A phenylalanine sits on a strand of the target, a DUF1840 domain-containing protein from Gammaproteobacteria. Its aromatic ring stands out in a site that mixes strands, helices and loops, and the nanobody variants below are compared against that surface. Nothing here is measured: the structures are predictions, and every statement about binding comes from scoring their interfaces.

The target sequence: MLVTFETQAHANITMFGEVAVTLLKLMGLSGTVPGALLAADVPAALERLRQAVAEQSDVPLDPAREPAAKDTGEERHVSLGHRALPLIKLLEDAAAAGQNVMWDNP

The starting nanobody: EVQLVESGGGLVQPGGSLTLSCAASGFTVSDHLMAWYRQAPGKKRELVAGIDQFGWLMYMDSVKGRFTISRDNAKNSVYLQMNSLRAEDTAVYYCARIKDGKASGRSYFHWGQGTLVTVSS

The two are predicted to dock like this:
Amino acid sequence: MLVTFETQAHANITMFGEVAVTLLKLMGLSGTVPGALLAADVPAALERLRQAVAEQSDVPLDPAREPAAKDTGEERHVSLGHRALPLIKLLEDAAAAGQNVMWDNP
Amino acid sequence: EVQLVESGGGLVQPGGSLTLSCAASGFTVSDHLMAWYRQAPGKKRELVAGIDQFGWLMYMDSVKGRFTISRDNAKNSVYLQMNSLRAEDTAVYYCARIKDGKASGRSYFHWGQGTLVTVSS
């Protein structure tokens, strides 16, 4: 499935449901779809996601562990930080504007 | 103006192969999540395969290992290679792009017109 994140403060962000559920759990949420964060809860969720991404980026965990897949026929691995960037930006804008965030299958 | 034009559908026997194409204009395919959906008669439209702007691929379970999504950025096109086709794959196949912008309560997708795939002996 696909999941779309919406807030009045930012353009919609759509991703594959498996990625979305992973990111929601890193935010400290259940990962259920559909769902919502009230504006008051957005800053804490944003901070949890930032911390999870920062921990994944730490040496020795990140830069040395991804030996590039040599087989070009396989799906390329994209880092957790790379996948989280669009949602982090949406959460930042929502937090700054005091807006709710919602997500659903489009 | 965003446009998506599907082609490559047709009649094929079980076990056969088809390649669907989606020619895009008005945007760059590598900047967006692109998907193939299908709709069989009397059923809801379902996600078949996707490729996002980060190069991540997604397949529905029943097509995994049989279908391959790809894109050609020079031709601004997305493809669906369908192998080992089964009767259950019979549907109208749609190319889709997620719309930019804020939620409006309208469709989340730009859709093509669809291309019919019939798998029958």

Residues are numbered sequentially along each chain, with no antibody numbering scheme. Each candidate makes a substitution in the current lead, the best nanobody so far. At first that is the starting design, which the prediction cannot place on the target with confidence.

The first candidate, L33->I in CDR1, scores below the starting design. Isoleucine has the same atoms as leucine but branches closer to the backbone. Neither version settles into a reliable pose, so contacts cannot explain the difference, and L33 stays.

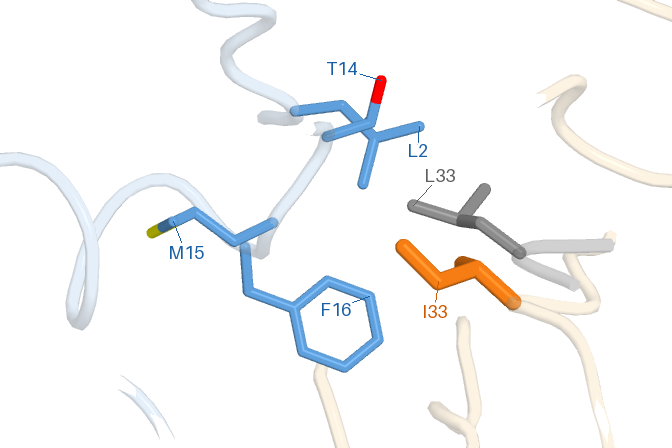
L33->I beside target L2, T14, M15 and F16, with the old side chain in gray, the new one in orange and target residues in blue. Here and below, any dashes link polar atoms that lie close in one sampled model; the text counts only contacts that most of the models share.

F54->Y in CDR2 comes out ahead in the prediction. The nanobody now has a well-defined pose, with Y54 resting against R83 on a target helix. Aromatic rings pair well with arginine's flat, charged end, and the added hydroxyl may suit these polar surroundings, although no specific hydrogen bond accounts for the gain. This candidate becomes the current lead.

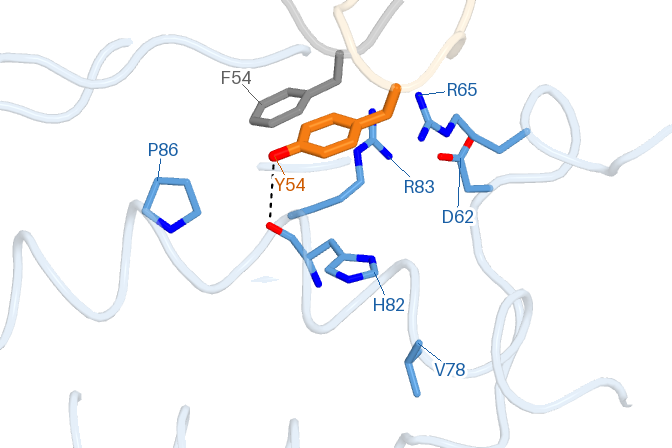
F54->Y with target D62, R65, V78, H82, R83 and P86.

With F109->Y in CDR3, predicted binding is far weaker. In the current lead, F109 lies against target L2 and P106, both nonpolar, whereas the tyrosine version has no dependable placement. The hydroxyl that helps at position 54 may here be pushed into a greasy contact with no room or partner for it. F109 is kept.

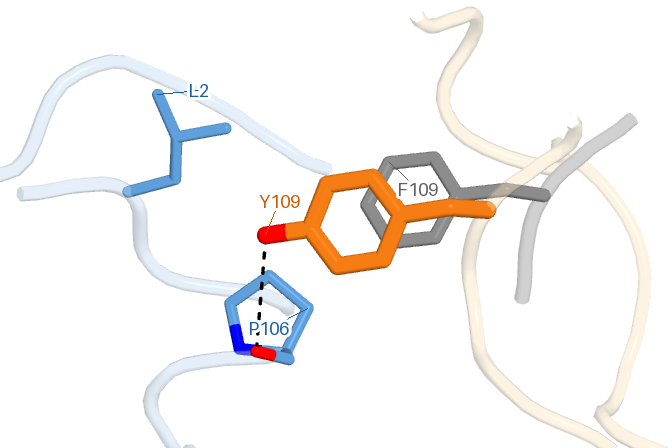
F109->Y next to target L2 and P106.

L33->I, now made with Y54 present, falls far behind the current lead in the prediction. The binder's leucine nestles against L2, M15 and F16 on the target's strands, and with isoleucine the pose becomes uncertain. Since the two side chains match in size and are similarly hydrophobic, the likely issue is shape.

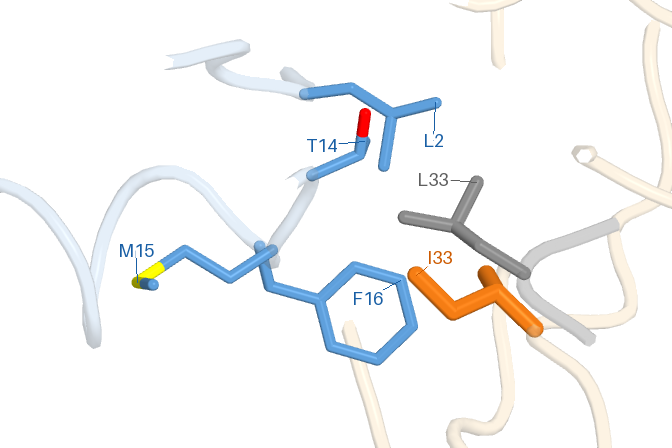
L33->I in the Y54 background, with target L2, T14, M15 and F16.

I98->T in CDR3 scores about level with the current lead. Both side chains touch target T14. Threonine is smaller and more polar than isoleucine but branches at the same carbon, which may be enough to preserve this contact. With no clear gain, I98 remains.

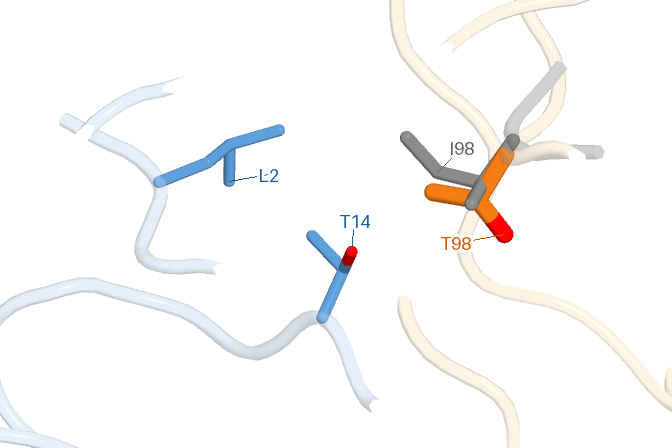
I98->T alongside target L2 and T14.

For W56->Y in CDR2, predicted binding is essentially unchanged. Tryptophan leans on target F16 and R83. Tyrosine keeps those contacts, reaches target V19 and forms a hydrogen bond to target E18, but the salt bridge between binder D52 and target R83 disappears. The gains and the loss plausibly cancel, and the current lead keeps W56.

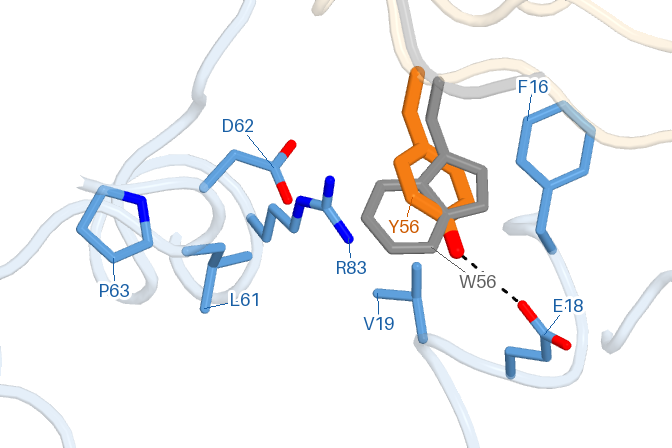
W56->Y among target F16, E18, V19, L61, D62, P63 and R83.

The modelled interface deteriorates sharply with L33->F. Leucine's fit against target L2, M15 and F16 gives way to a complex with no trustworthy pose. A rigid ring may be too bulky for the space. Together with the isoleucine result, this suggests that the patch selects for leucine's particular outline, and that hydrophobicity alone is insufficient.

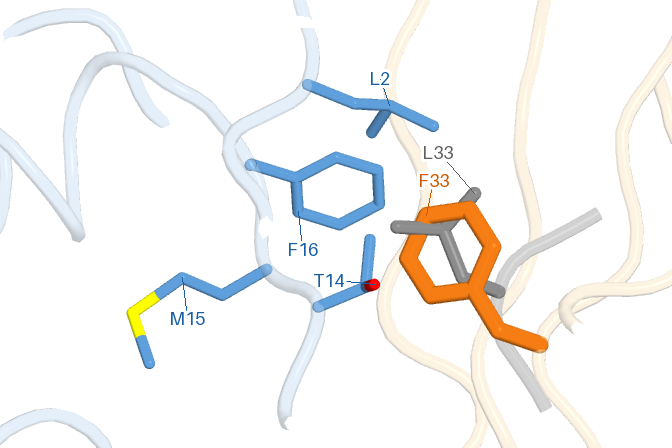
L33->F with target L2, T14, M15 and F16.

Y54->K scores far below the current lead. The tyrosine's contact with target R83 is gone, and the nanobody can no longer be placed reliably. Lysine removes the ring and would bring a positive charge close to a positive arginine, and either change could contribute.

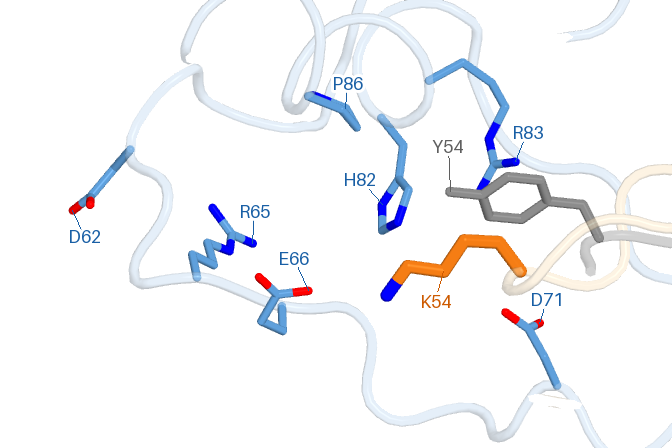
Y54->K amid target D62, R65, E66, D71, H82, R83 and P86.

Y54->L comes out behind in the prediction. A pose survives, but leucine only grazes target E66 and V78, where tyrosine sits against R83. Elsewhere, binder W56 picks up target V78 and binder M58 loses target M1. An aliphatic side chain seems a poor substitute for a flat ring against the arginine.

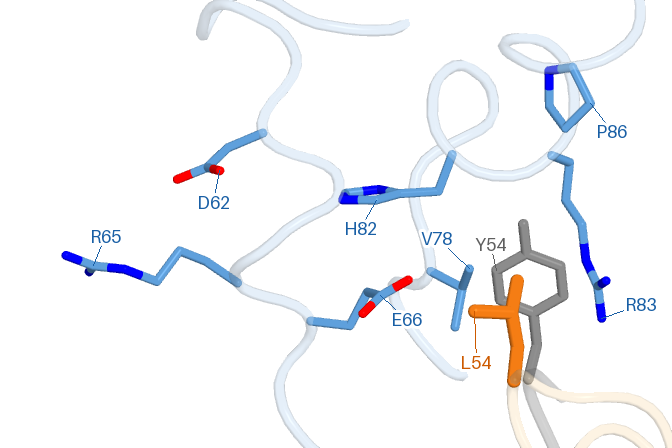
Y54->L with target D62, R65, E66, V78, H82, R83 and P86.

Predicted binding is much weaker with Y54->Q. The packing against target R83 is lost along with any convincing pose. Glutamine is neutral, so charge repulsion cannot explain every loss at this position. Across the residues tried, the best reading is that a ring and a polar tip are useful together, and Y54 stays.

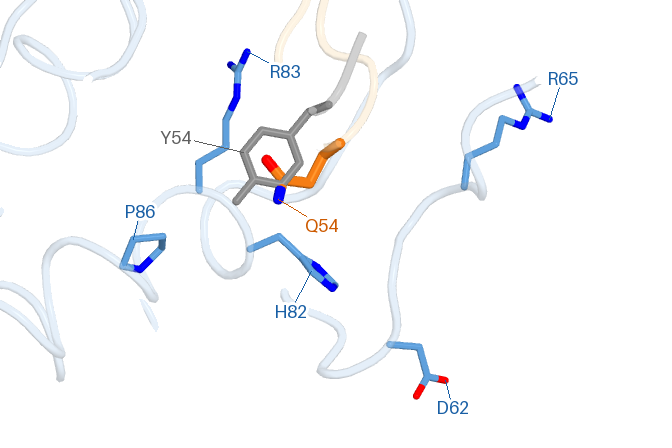
Y54->Q near target D62, R65, H82, R83 and P86.

With S104->G in CDR3, the modelled interface improves. Serine has no consistent contact with the target, and glycine merely brushes target T7 and Q8, but the pose shifts. Binder L33 gains target T14, binder Y54 gains target P86, and binder W56 gains target V78. In exchange, binder M58 leaves target M1, and binder Y108 gives up its packing with target T4 and its hydrogen bond to target E6.

Glycine allows backbone angles that other residues resist, so it may let the loop relax and the rest of the binding surface settle more closely. G104 joins Y54 in the current lead.

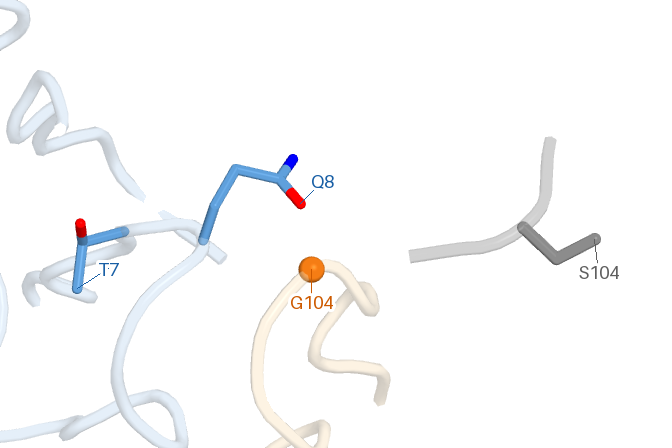
S104->G by target T7 and Q8, with the old binder superimposed on the new pose.

D100->L in CDR3 lands far behind in the prediction. The aspartate lies along target N12, I13 and T14, forming hydrogen bonds to both the backbone and the side chain of T14. Leucine has a similar branched outline but cannot make those bonds, which probably explains why no firm pose emerges.

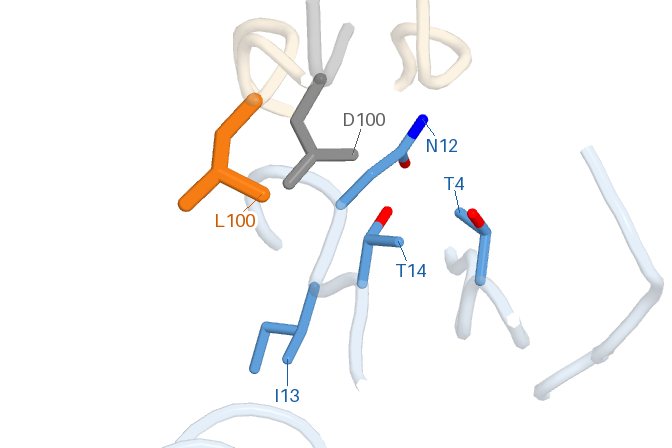
D100->L beside target T4, N12, I13 and T14.

D100->I scores far below the current lead as well. The aspartate's hydrogen bonds to target T14 are again unavailable, and the placement is uncertain. Moving the branch point does not rescue a nonpolar residue here.

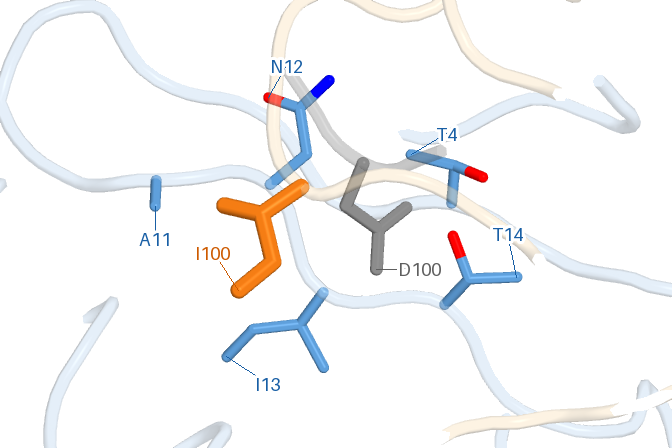
D100->I with target T4, A11, N12, I13 and T14.

Under D100->M, the modelled interface deteriorates severely. Methionine is flexible enough to adapt to many spaces, yet it too yields no reliable pose in place of the aspartate's hold on target T14. Three differently shaped hydrophobic residues fare alike, which points to the loss of polar interactions as the shared cause. D100 is retained.

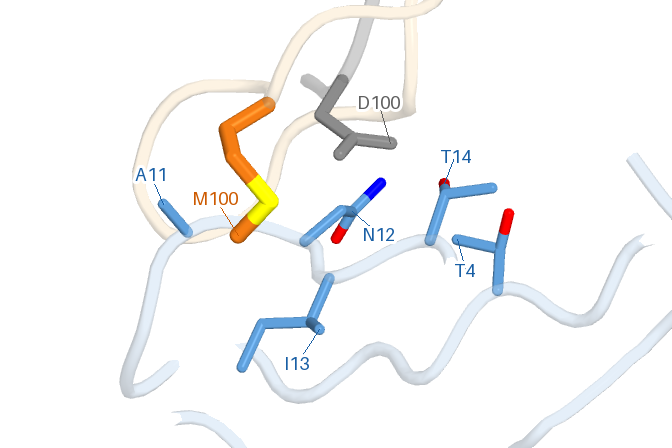
D100->M alongside target T4, A11, N12, I13 and T14.

Predicted binding is stronger with M58->Y in CDR2. Methionine and tyrosine both contact target F16, so the partner is unchanged. The advantage may lie in the quality of the contact, since a ring offers the phenylalanine a broader, more rigid surface than a flexible chain does. Y58 is carried forward.

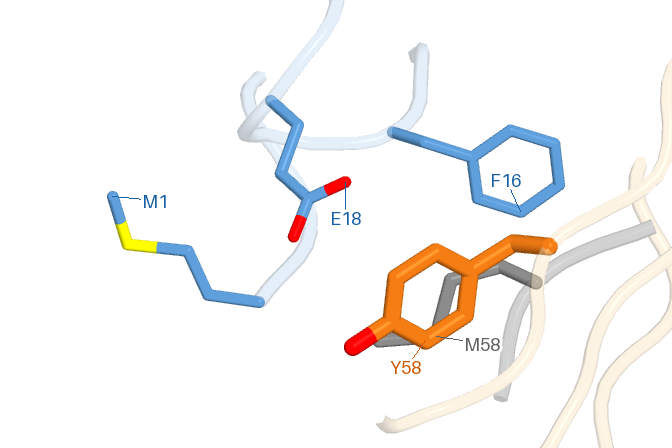
M58->Y next to target M1, F16 and E18.

K102->E in CDR3 scores above the current lead. Either residue only skims target H10, A11 and N12. The pose shifts, and binder W56 loses a contact with target H82, so the contacts offer no clear reason for the gain. Reversing the charge might alter longer-range electrostatics or the loop's preferred shape. E102 becomes part of the current lead.

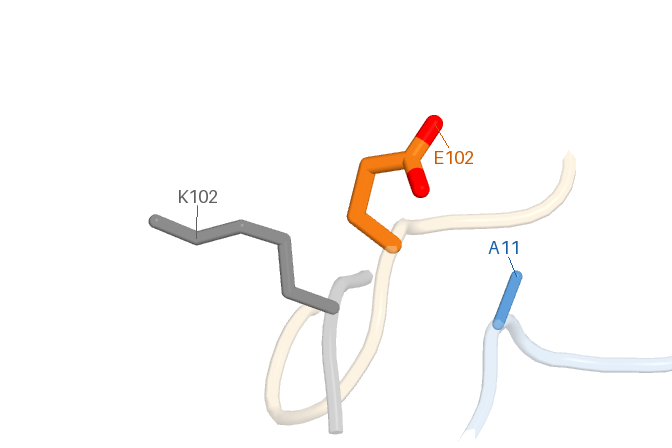
K102->E near target A11.

Y58->Q comes out behind in the prediction. Glutamine still touches target F16, and it adds packing and a hydrogen bond with target E18. Those additions apparently do not repay the loss of the ring, perhaps because a surface hydrogen bond must compete with water. Tyrosine outscores both flexible residues tried here and stays.

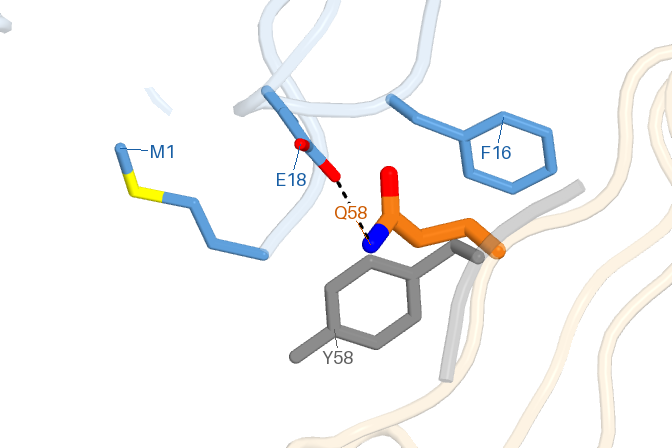
Y58->Q with target M1, F16 and E18.

With D52->F in CDR2, predicted binding is far weaker. The aspartate sits against target F16 and forms a salt bridge with target R83, while the phenylalanine version cannot be placed with confidence. The substitution removes the arginine's charge partner and adds bulk where binder rings already gather, and either could be responsible. D52 is kept.

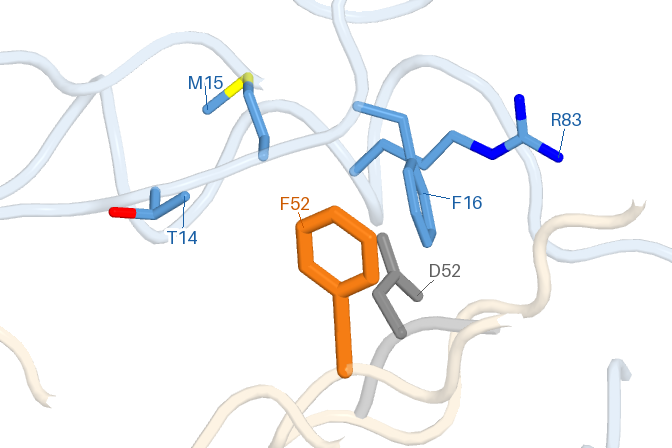
D52->F among target T14, M15, F16 and R83.

The best design overall is F54->Y + M58->Y + K102->E + S104->G. It scores far above the starting nanobody, and its interface is predicted with confidence.

Its sequence: EVQLVESGGGLVQPGGSLTLSCAASGFTVSDHLMAWYRQAPGKKRELVAGIDQYGWLYYMDSVKGRFTISRDNAKNSVYLQMNSLRAEDTAVYYCARIKDGEAGGRSYFHWGQGTLVTVSS

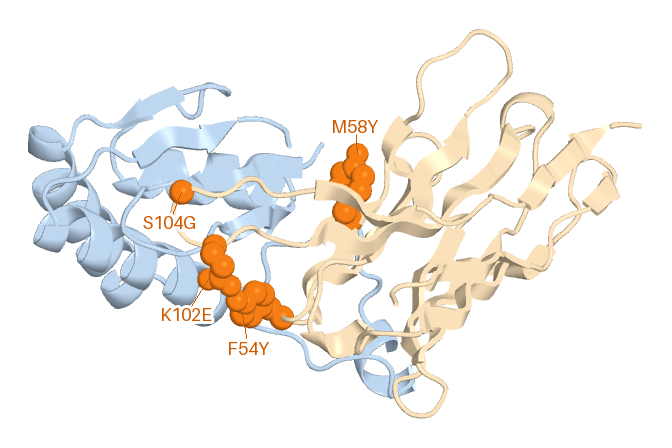
The whole final complex, with the target in pale blue, the binder in pale orange and the side chains that differ from the start as orange spheres.

Against this target, the predictions favor a binder that covers the hydrophobic strand surface with closely fitted side chains. Target F16 is surrounded by binder L33, D52, W56 and Y58, while target L2 meets binder L33, L47, I98 and F109. Leucine is preferred at position 33, phenylalanine at 109 and tyrosine at 58. There is some latitude at 56, where tyrosine does about as well as tryptophan, and at 98, where threonine can stand in for isoleucine.

They also favor specific polar partners around that surface. Target R83 is best served by an aspartate at binder position 52 and a tyrosine at 54, and target T14 by a hydrogen-bonding aspartate at 100. In the final model, binder G101, G105 and S107 form hydrogen bonds to target N12, and framework R71 makes a salt bridge with target E75, although no candidate tests those positions. Glycine at 104 and glutamate at 102 are favored despite making little direct contact.

The changes to avoid, by these predictions, are hydrophobic replacements for binder D52 or D100, a differently branched or bulkier residue at 33, a hydroxyl on the ring at 109, and giving up the tyrosine at 54 or 58.